The target is a small ubiquitin-related modifier (SUMO) from Streptophyta: MSGAAIGEEEKKSANDQSDHINLKVKSQDGNEVFFRIKRSTQLKKLMKAYCDRLSVNFNAIAFLFDDCRLKAEQTPDELEMEDGDEIDAMLHQTGGTTL

The starting design is a 93-residue minibinder: NKEKEKLLKEIIKLMEEFRKEVDKAKESGDFSKSFAKIERIADKLMKKISQFAKAAGKKIPYDRLVIVFDDDDEDLLEDLYKELEELIEELTQ

The site centres on the target's strand from Val33 to Lys38, flanked by His20 and Asn22 on one side and a helix bearing Lys45 and Arg53 on the other. Binder residues 64 to 68 form a strand that pairs with it, while the following loop and third helix reach toward His20 and Arg36. Every structure and binding effect here is inferred by computation, not observed. Each candidate makes swaps in the current lead, initially the starting design.

Problem: Is any binding penalty predicted from D63R and K82R? Neither the binder's loop residue Asp63 nor its third-helix Lys82 holds a steady target contact.

Solution: None; it's a predicted bonus, and this candidate becomes the lead. Arg63 forms a salt bridge with target Glu32 and rests against Phe34, though it also nears the like-charged Lys24. Arg82 makes no lasting contact. The binder resettles, bringing its Asp79 to target His20 and its Leu80 to Arg36, while its Asp43 and Tyr62 lose their partners. Arg63 plausibly helps, but neither swap is tested alone.

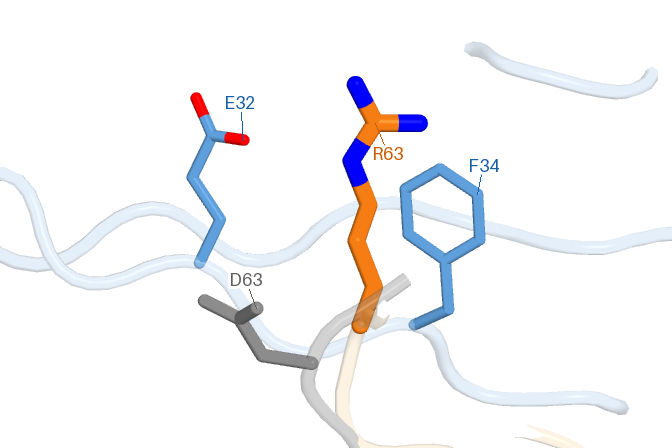
D63R beside target Glu32 and Phe34, with the old side chain gray, the new one orange and target residues blue. The close-ups each come from a single predicted structure, whose polar contacts are dashed; the text counts only contacts that most of the models share.

Problem: Assess whether the R64T, L87M candidate is likely to gain or lose affinity. Binder Arg64 lies against target Val33 and Arg53 and pairs its backbone with Phe34. Leu87, in the third helix, has no steady partner.

Solution: It is predicted to lose much affinity, and no reliable complex emerges. Threonine suits strands but may be too short to replace arginine's packing. L87M could also contribute.

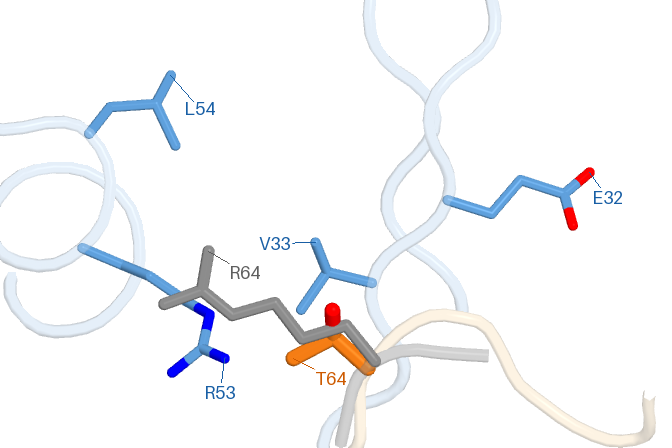
R64T with target Glu32, Val33, Arg53 and Leu54.

Problem: What are E39H and V66P expected to do to binding? Binder Glu39, in the second helix, forms a salt bridge with target Arg53. Binder Val66 nestles against Val33, Phe35 and Arg53, with backbone hydrogen bonds to Phe34 and Arg36.

Solution: They sharply weaken predicted binding, leaving no trustworthy placement. Proline lacks the amide hydrogen needed for strand pairing, and histidine gives up the negative charge facing Arg53. Either loss could matter.

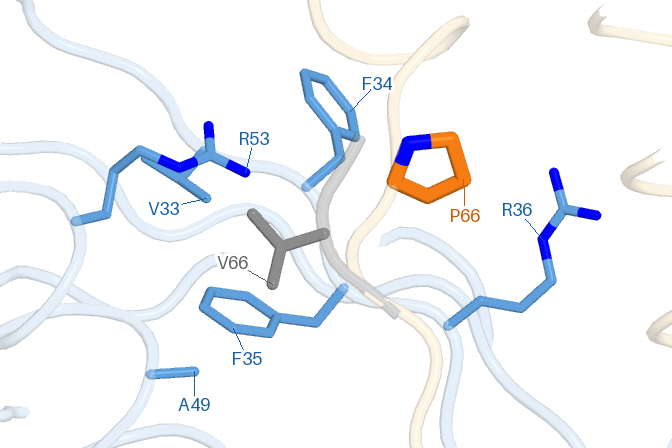
V66P among target Val33, Phe34, Phe35, Arg36, Ala49 and Arg53.

Problem: Claim: the D79E, R82H candidate and the current lead are predicted to bind about equally. In the binder's third helix, Asp79 hydrogen-bonds to target His20, and Arg82 has no steady contact. True or false?

Solution: False; the candidate is predicted to bind far worse, with no dependable bound arrangement. Glutamate's extra length may fit poorly near His20, but the old contacts do little to explain so large a drop.

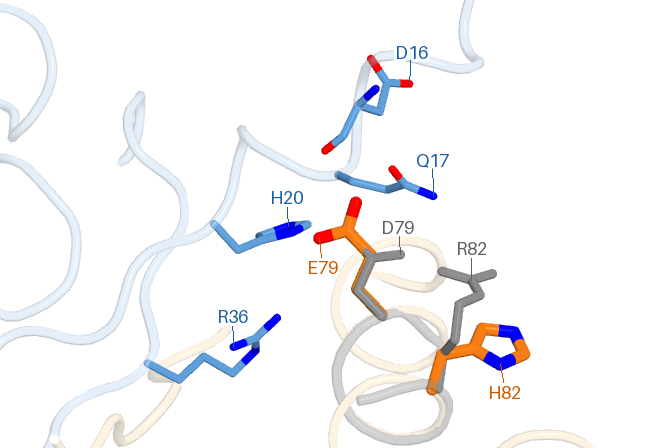
D79E and R82H laid onto the earlier pose, near target Asp16, Gln17, His20 and Arg36.

Problem: How does the E39W, E83D candidate stack up against the current lead on predicted binding? Binder Glu39 forms a salt bridge with target Arg53, and third-helix Glu83 does likewise with Arg36.

Solution: It falls far behind in the prediction and cannot be placed with confidence. Tryptophan is uncharged and aspartate has less reach, so both bridges may be compromised.

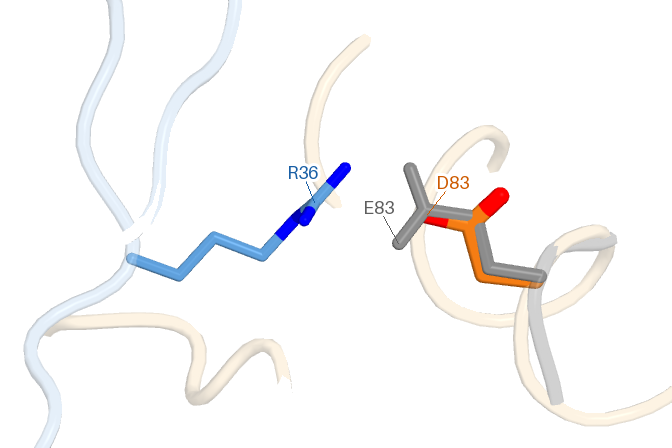
E83D laid onto the earlier pose, beside target Arg36.

Problem: After L65Y and D79S, is the binder expected to bind more or less avidly? Its strand residue Leu65 leans on target Phe34, and its Asp79 hydrogen-bonds to His20.

Solution: More avidly, the prediction suggests, and both swaps join the lead. Tyr65 touches target Asn22 as well as Phe34, while Ser79 hydrogen-bonds to Arg36. Binder Val68 also meets Arg36. The broader ring and compact hydroxyl may fit this face better, though their shares are unknown. Binder Arg63 parts from Glu32 and Lys24, so its salt bridge appears dispensable.

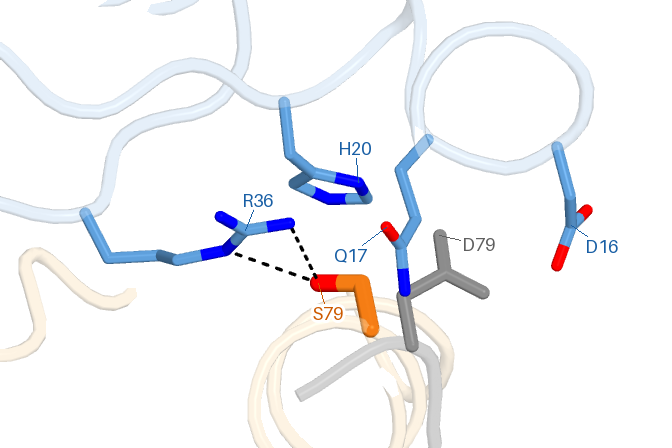
D79S near target Asp16, Gln17, His20 and Arg36.

Problem: Is any binding penalty predicted from K13A and P61K? Binder Lys13 sits in the first helix and Pro61 in the loop before the strand, neither steadily touching the target.

Solution: None; the prediction shows a bonus, and this becomes the current lead. Neither new residue holds a target contact, so contacts don't explain the gain. Alanine's liking for helices or a freer loop might help indirectly.

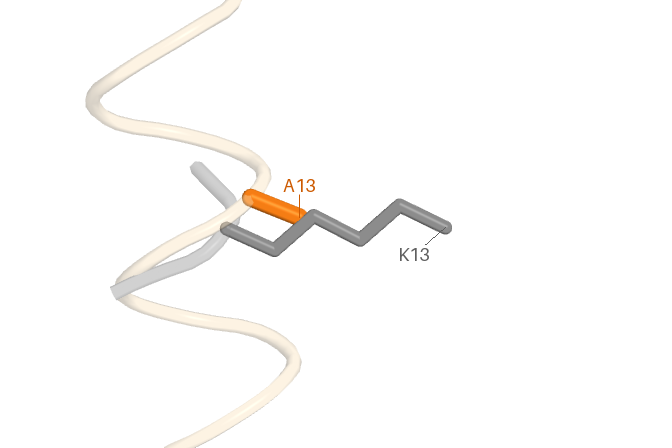
K13A, with no target residue close enough to draw.

Problem: Assess whether the E16R, R64T candidate is likely to gain or lose affinity. Binder Glu16, in the first helix, has no steady partner. Arg64 covers target Val33 and pairs its backbone with Phe34.

Solution: A heavy loss of affinity is predicted, and no convincing complex forms. R64T has now fared badly with different companions, which suggests, without proving, that this position needs a long side chain.

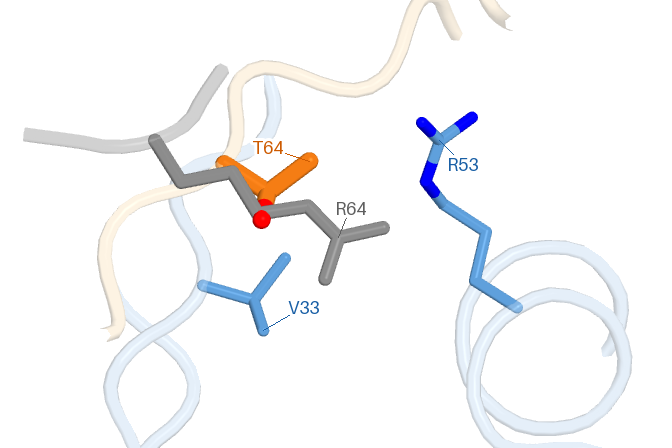
R64T beside target Val33 and Arg53.

Problem: What are E16R and I67P expected to do to binding? Binder Glu16 makes no lasting contact, and strand residue Ile67 only grazes target Arg36 and Arg53.

Solution: They greatly weaken predicted binding. Arg16 finds no partner, and Pro67 just brushes target Arg36. The binder moves, gaining contacts from its Asp43 to Arg53 and its Tyr65 to Arg36. However, its Arg64 loses the backbone bond to Phe34, and both Arg64 and Val66 leave Val33. Proline probably distorts the strand.

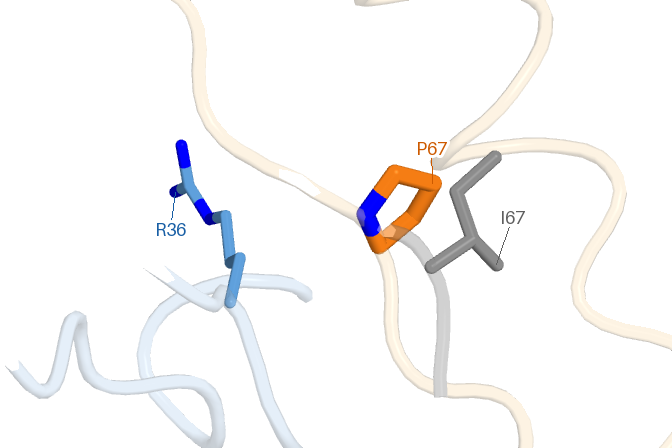
I67P beside target Arg36.

Problem: Claim: the R82K, E83Q candidate and the current lead are predicted to bind about equally. Binder Arg82 now lies near the like-charged target Lys11, while Glu83 hydrogen-bonds to Asn22 and forms a salt bridge with Arg36. True or false?

Solution: False; predicted binding is much poorer. Neither new residue keeps a steady contact. Binder Tyr65 picks up target Asn22 and Phe35, but the strand loses its hold on Val33 and the Arg64 backbone bond to Phe34. Together with the E83D candidate, this hints that Arg36 needs both glutamate's charge and its reach, though neither swap is isolated.

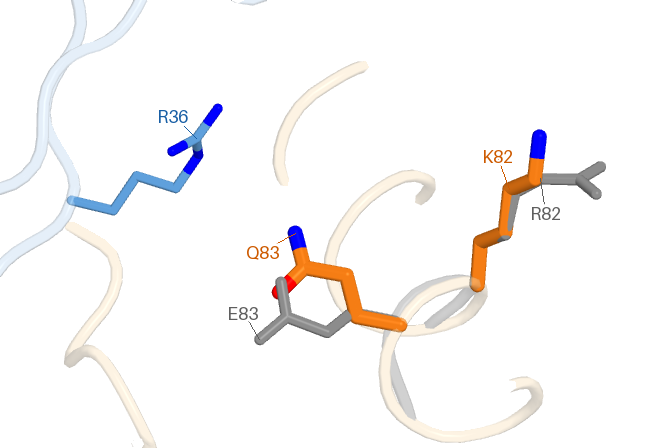
E83Q and R82K near target Arg36, with the old binder laid onto the new pose.

Problem: How does the D70E, D75E candidate stack up against the current lead on predicted binding? Binder loop residue Asp70 touches and hydrogen-bonds to target Thr41 and forms a salt bridge with Lys45. Asp75, in the third helix, skims His20.

Solution: They are roughly level in the prediction, so the lead stays. Glu70 keeps its hold on target Thr41 and lies along Lys45 without the salt bridge. Glu75 settles against His20, and the backbone of binder Leu76 gains hydrogen bonds to His20 and Arg36. These positions seem to have room for longer acids.

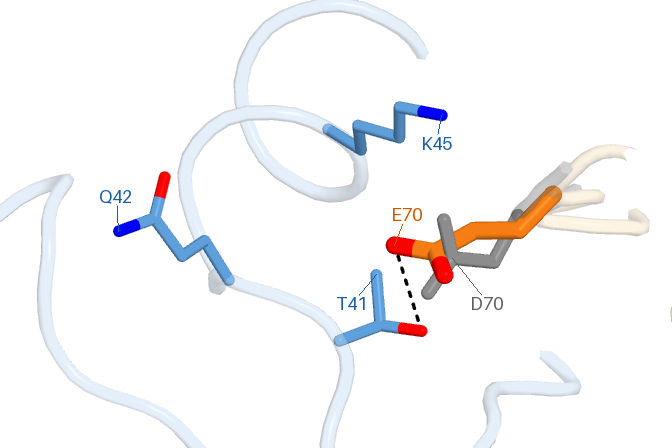
D70E with target Thr41, Gln42 and Lys45.

Problem: After I67P and D75E, is the binder expected to bind more or less avidly? Its Ile67 lightly touches target Arg36 and Arg53, and its Asp75 skims His20.

Solution: Far less avidly, by the prediction. Pro67 grazes target Arg36, and Glu75 grazes Gln17. Again the strand lets go of Val33, and binder Arg64 loses its Phe34 bond, ending up near the like-charged Arg53. Since D75E was tolerated alongside D70E, proline is the likelier cause. A residue with little contact can still keep its neighbours aligned.

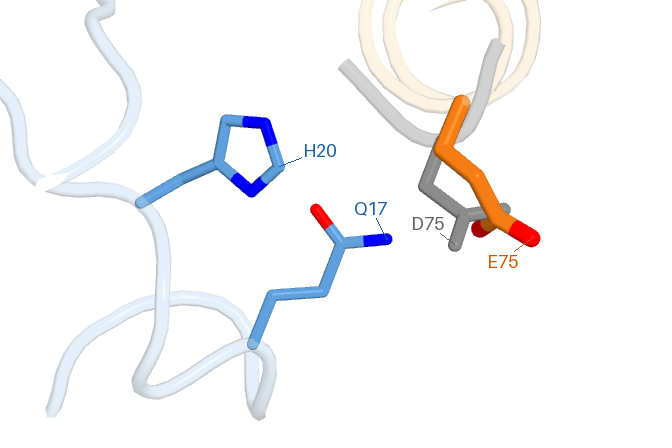
D75E near target Gln17 and His20.

Problem: Is any binding penalty predicted from R64D and V66R? Both binder residues pair with the target's backbone and cover its Val33, and Val66 also contacts Phe35 and Arg53.

Solution: Yes, a severe predicted penalty, with no credible bound structure. Aspartate, like threonine, shortens position 64. Arginine at 66 would push bulk and positive charge into a largely hydrophobic groove edged by target Arg53.

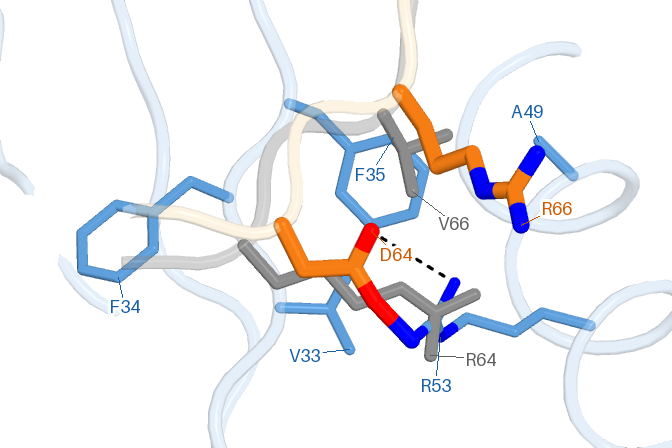
V66R and R64D among target Val33, Phe34, Phe35, Ala49 and Arg53.

Problem: Assess whether the L76P, E86K candidate is likely to gain or lose affinity. In the binder's third helix, Leu76 rests against target His20 and Arg36, and Glu86 brushes Ala14.

Solution: It is predicted to lose a great deal. Pro76 keeps only a faint touch on target His20, and Lys86 has no steady partner. Lost leucine packing is a likely cause, though the charge reversal may add to it.

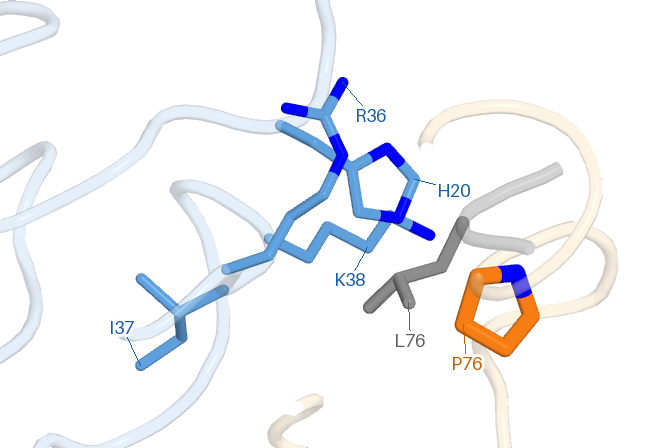
L76P near target His20, Arg36, Ile37 and Lys38.

Problem: What are D70W and L76F expected to do to binding? Binder Asp70 engages target Thr41 and Lys45, while Leu76 lies against His20 and Arg36.

Solution: They weaken predicted binding drastically, and the binder's position becomes uncertain. Tryptophan removes the acidic group that aspartate and glutamate both offer target Thr41, and either new ring may crowd the interface.

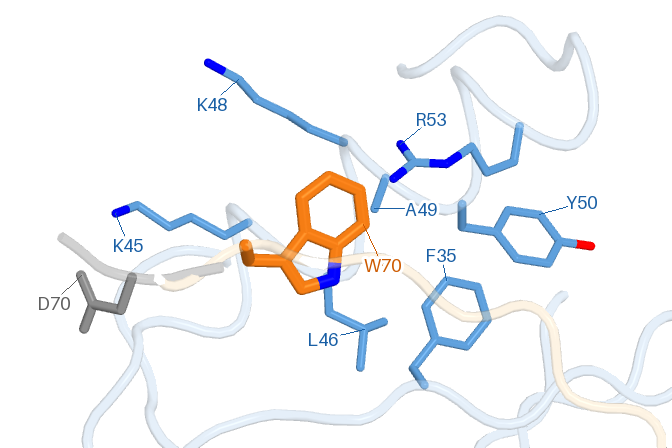
D70W laid onto the earlier pose, near target Phe35, Lys45, Leu46, Ala49 and Arg53.

Problem: Claim: the F69E, L80D candidate and the current lead are predicted to bind about equally. Binder Phe69, just past the strand, grazes target Lys45, and third-helix Leu80 presses against Arg36. True or false?

Solution: False; the candidate is predicted to bind far more weakly. Glu69 only brushes target Thr41 and Lys45, and Asp80 loses hold of Arg36. The binder slides, making new contacts through its Asp43 and Tyr65 but losing target Val33 and the Arg64 bond to Phe34. Acids might seem suited to these basic neighbours, yet the hydrophobic residues they replace probably support both the binder's fold and its fit.

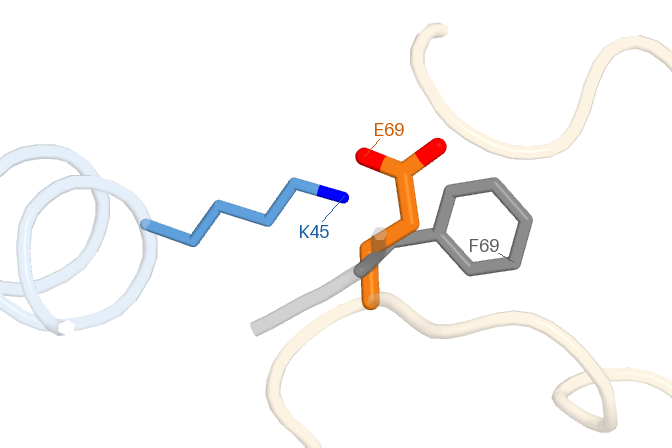
F69E beside target Lys45.

The best design overall carries K13A, P61K, D63R, L65Y, D79S and K82R. It is predicted to bind far better than the start, through a confidently modelled interface: NKEKEKLLKEIIALMEEFRKEVDKAKESGDFSKSFAKIERIADKLMKKISQFAKAAGKKIKYRRYVIVFDDDDEDLLESLYRELEELIEELTQ

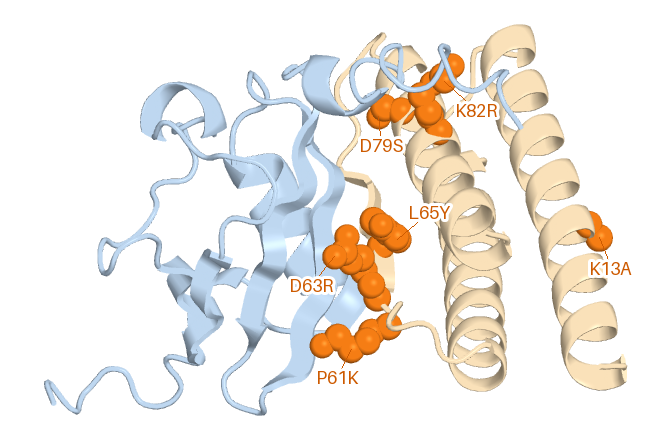
The final complex, target pale blue and binder pale orange, with side chains that differ from the start as orange spheres.

The predictions favor, above all, an unbroken binder strand paired with target Phe34 and Arg36. They favor a long side chain at binder position 64 over target Val33, and compact hydrophobic residues at 66 and 68 in the groove lined by Phe35, Ile37 and Leu46. The binder's Arg63 and Tyr65 cover the target's Phe34 ring.

Around target Arg36, the preferred arrangement combines binder leucines at 76 and 80, a small hydroxyl at 79 and glutamate at 83. Binder acids at 39, 70 and 73 meet target Arg53, Thr41 with Lys45, and His20 respectively, and either acid serves at 70.

Because the swaps came in pairs, individual preferences remain inferences. The predictions argue against proline at 66, 67 or 76, short side chains at 64, positive charge at 66, bulky rings at 70 and 76, acids at 69 and 80, and shortening or neutralizing the glutamates that face the target's arginines.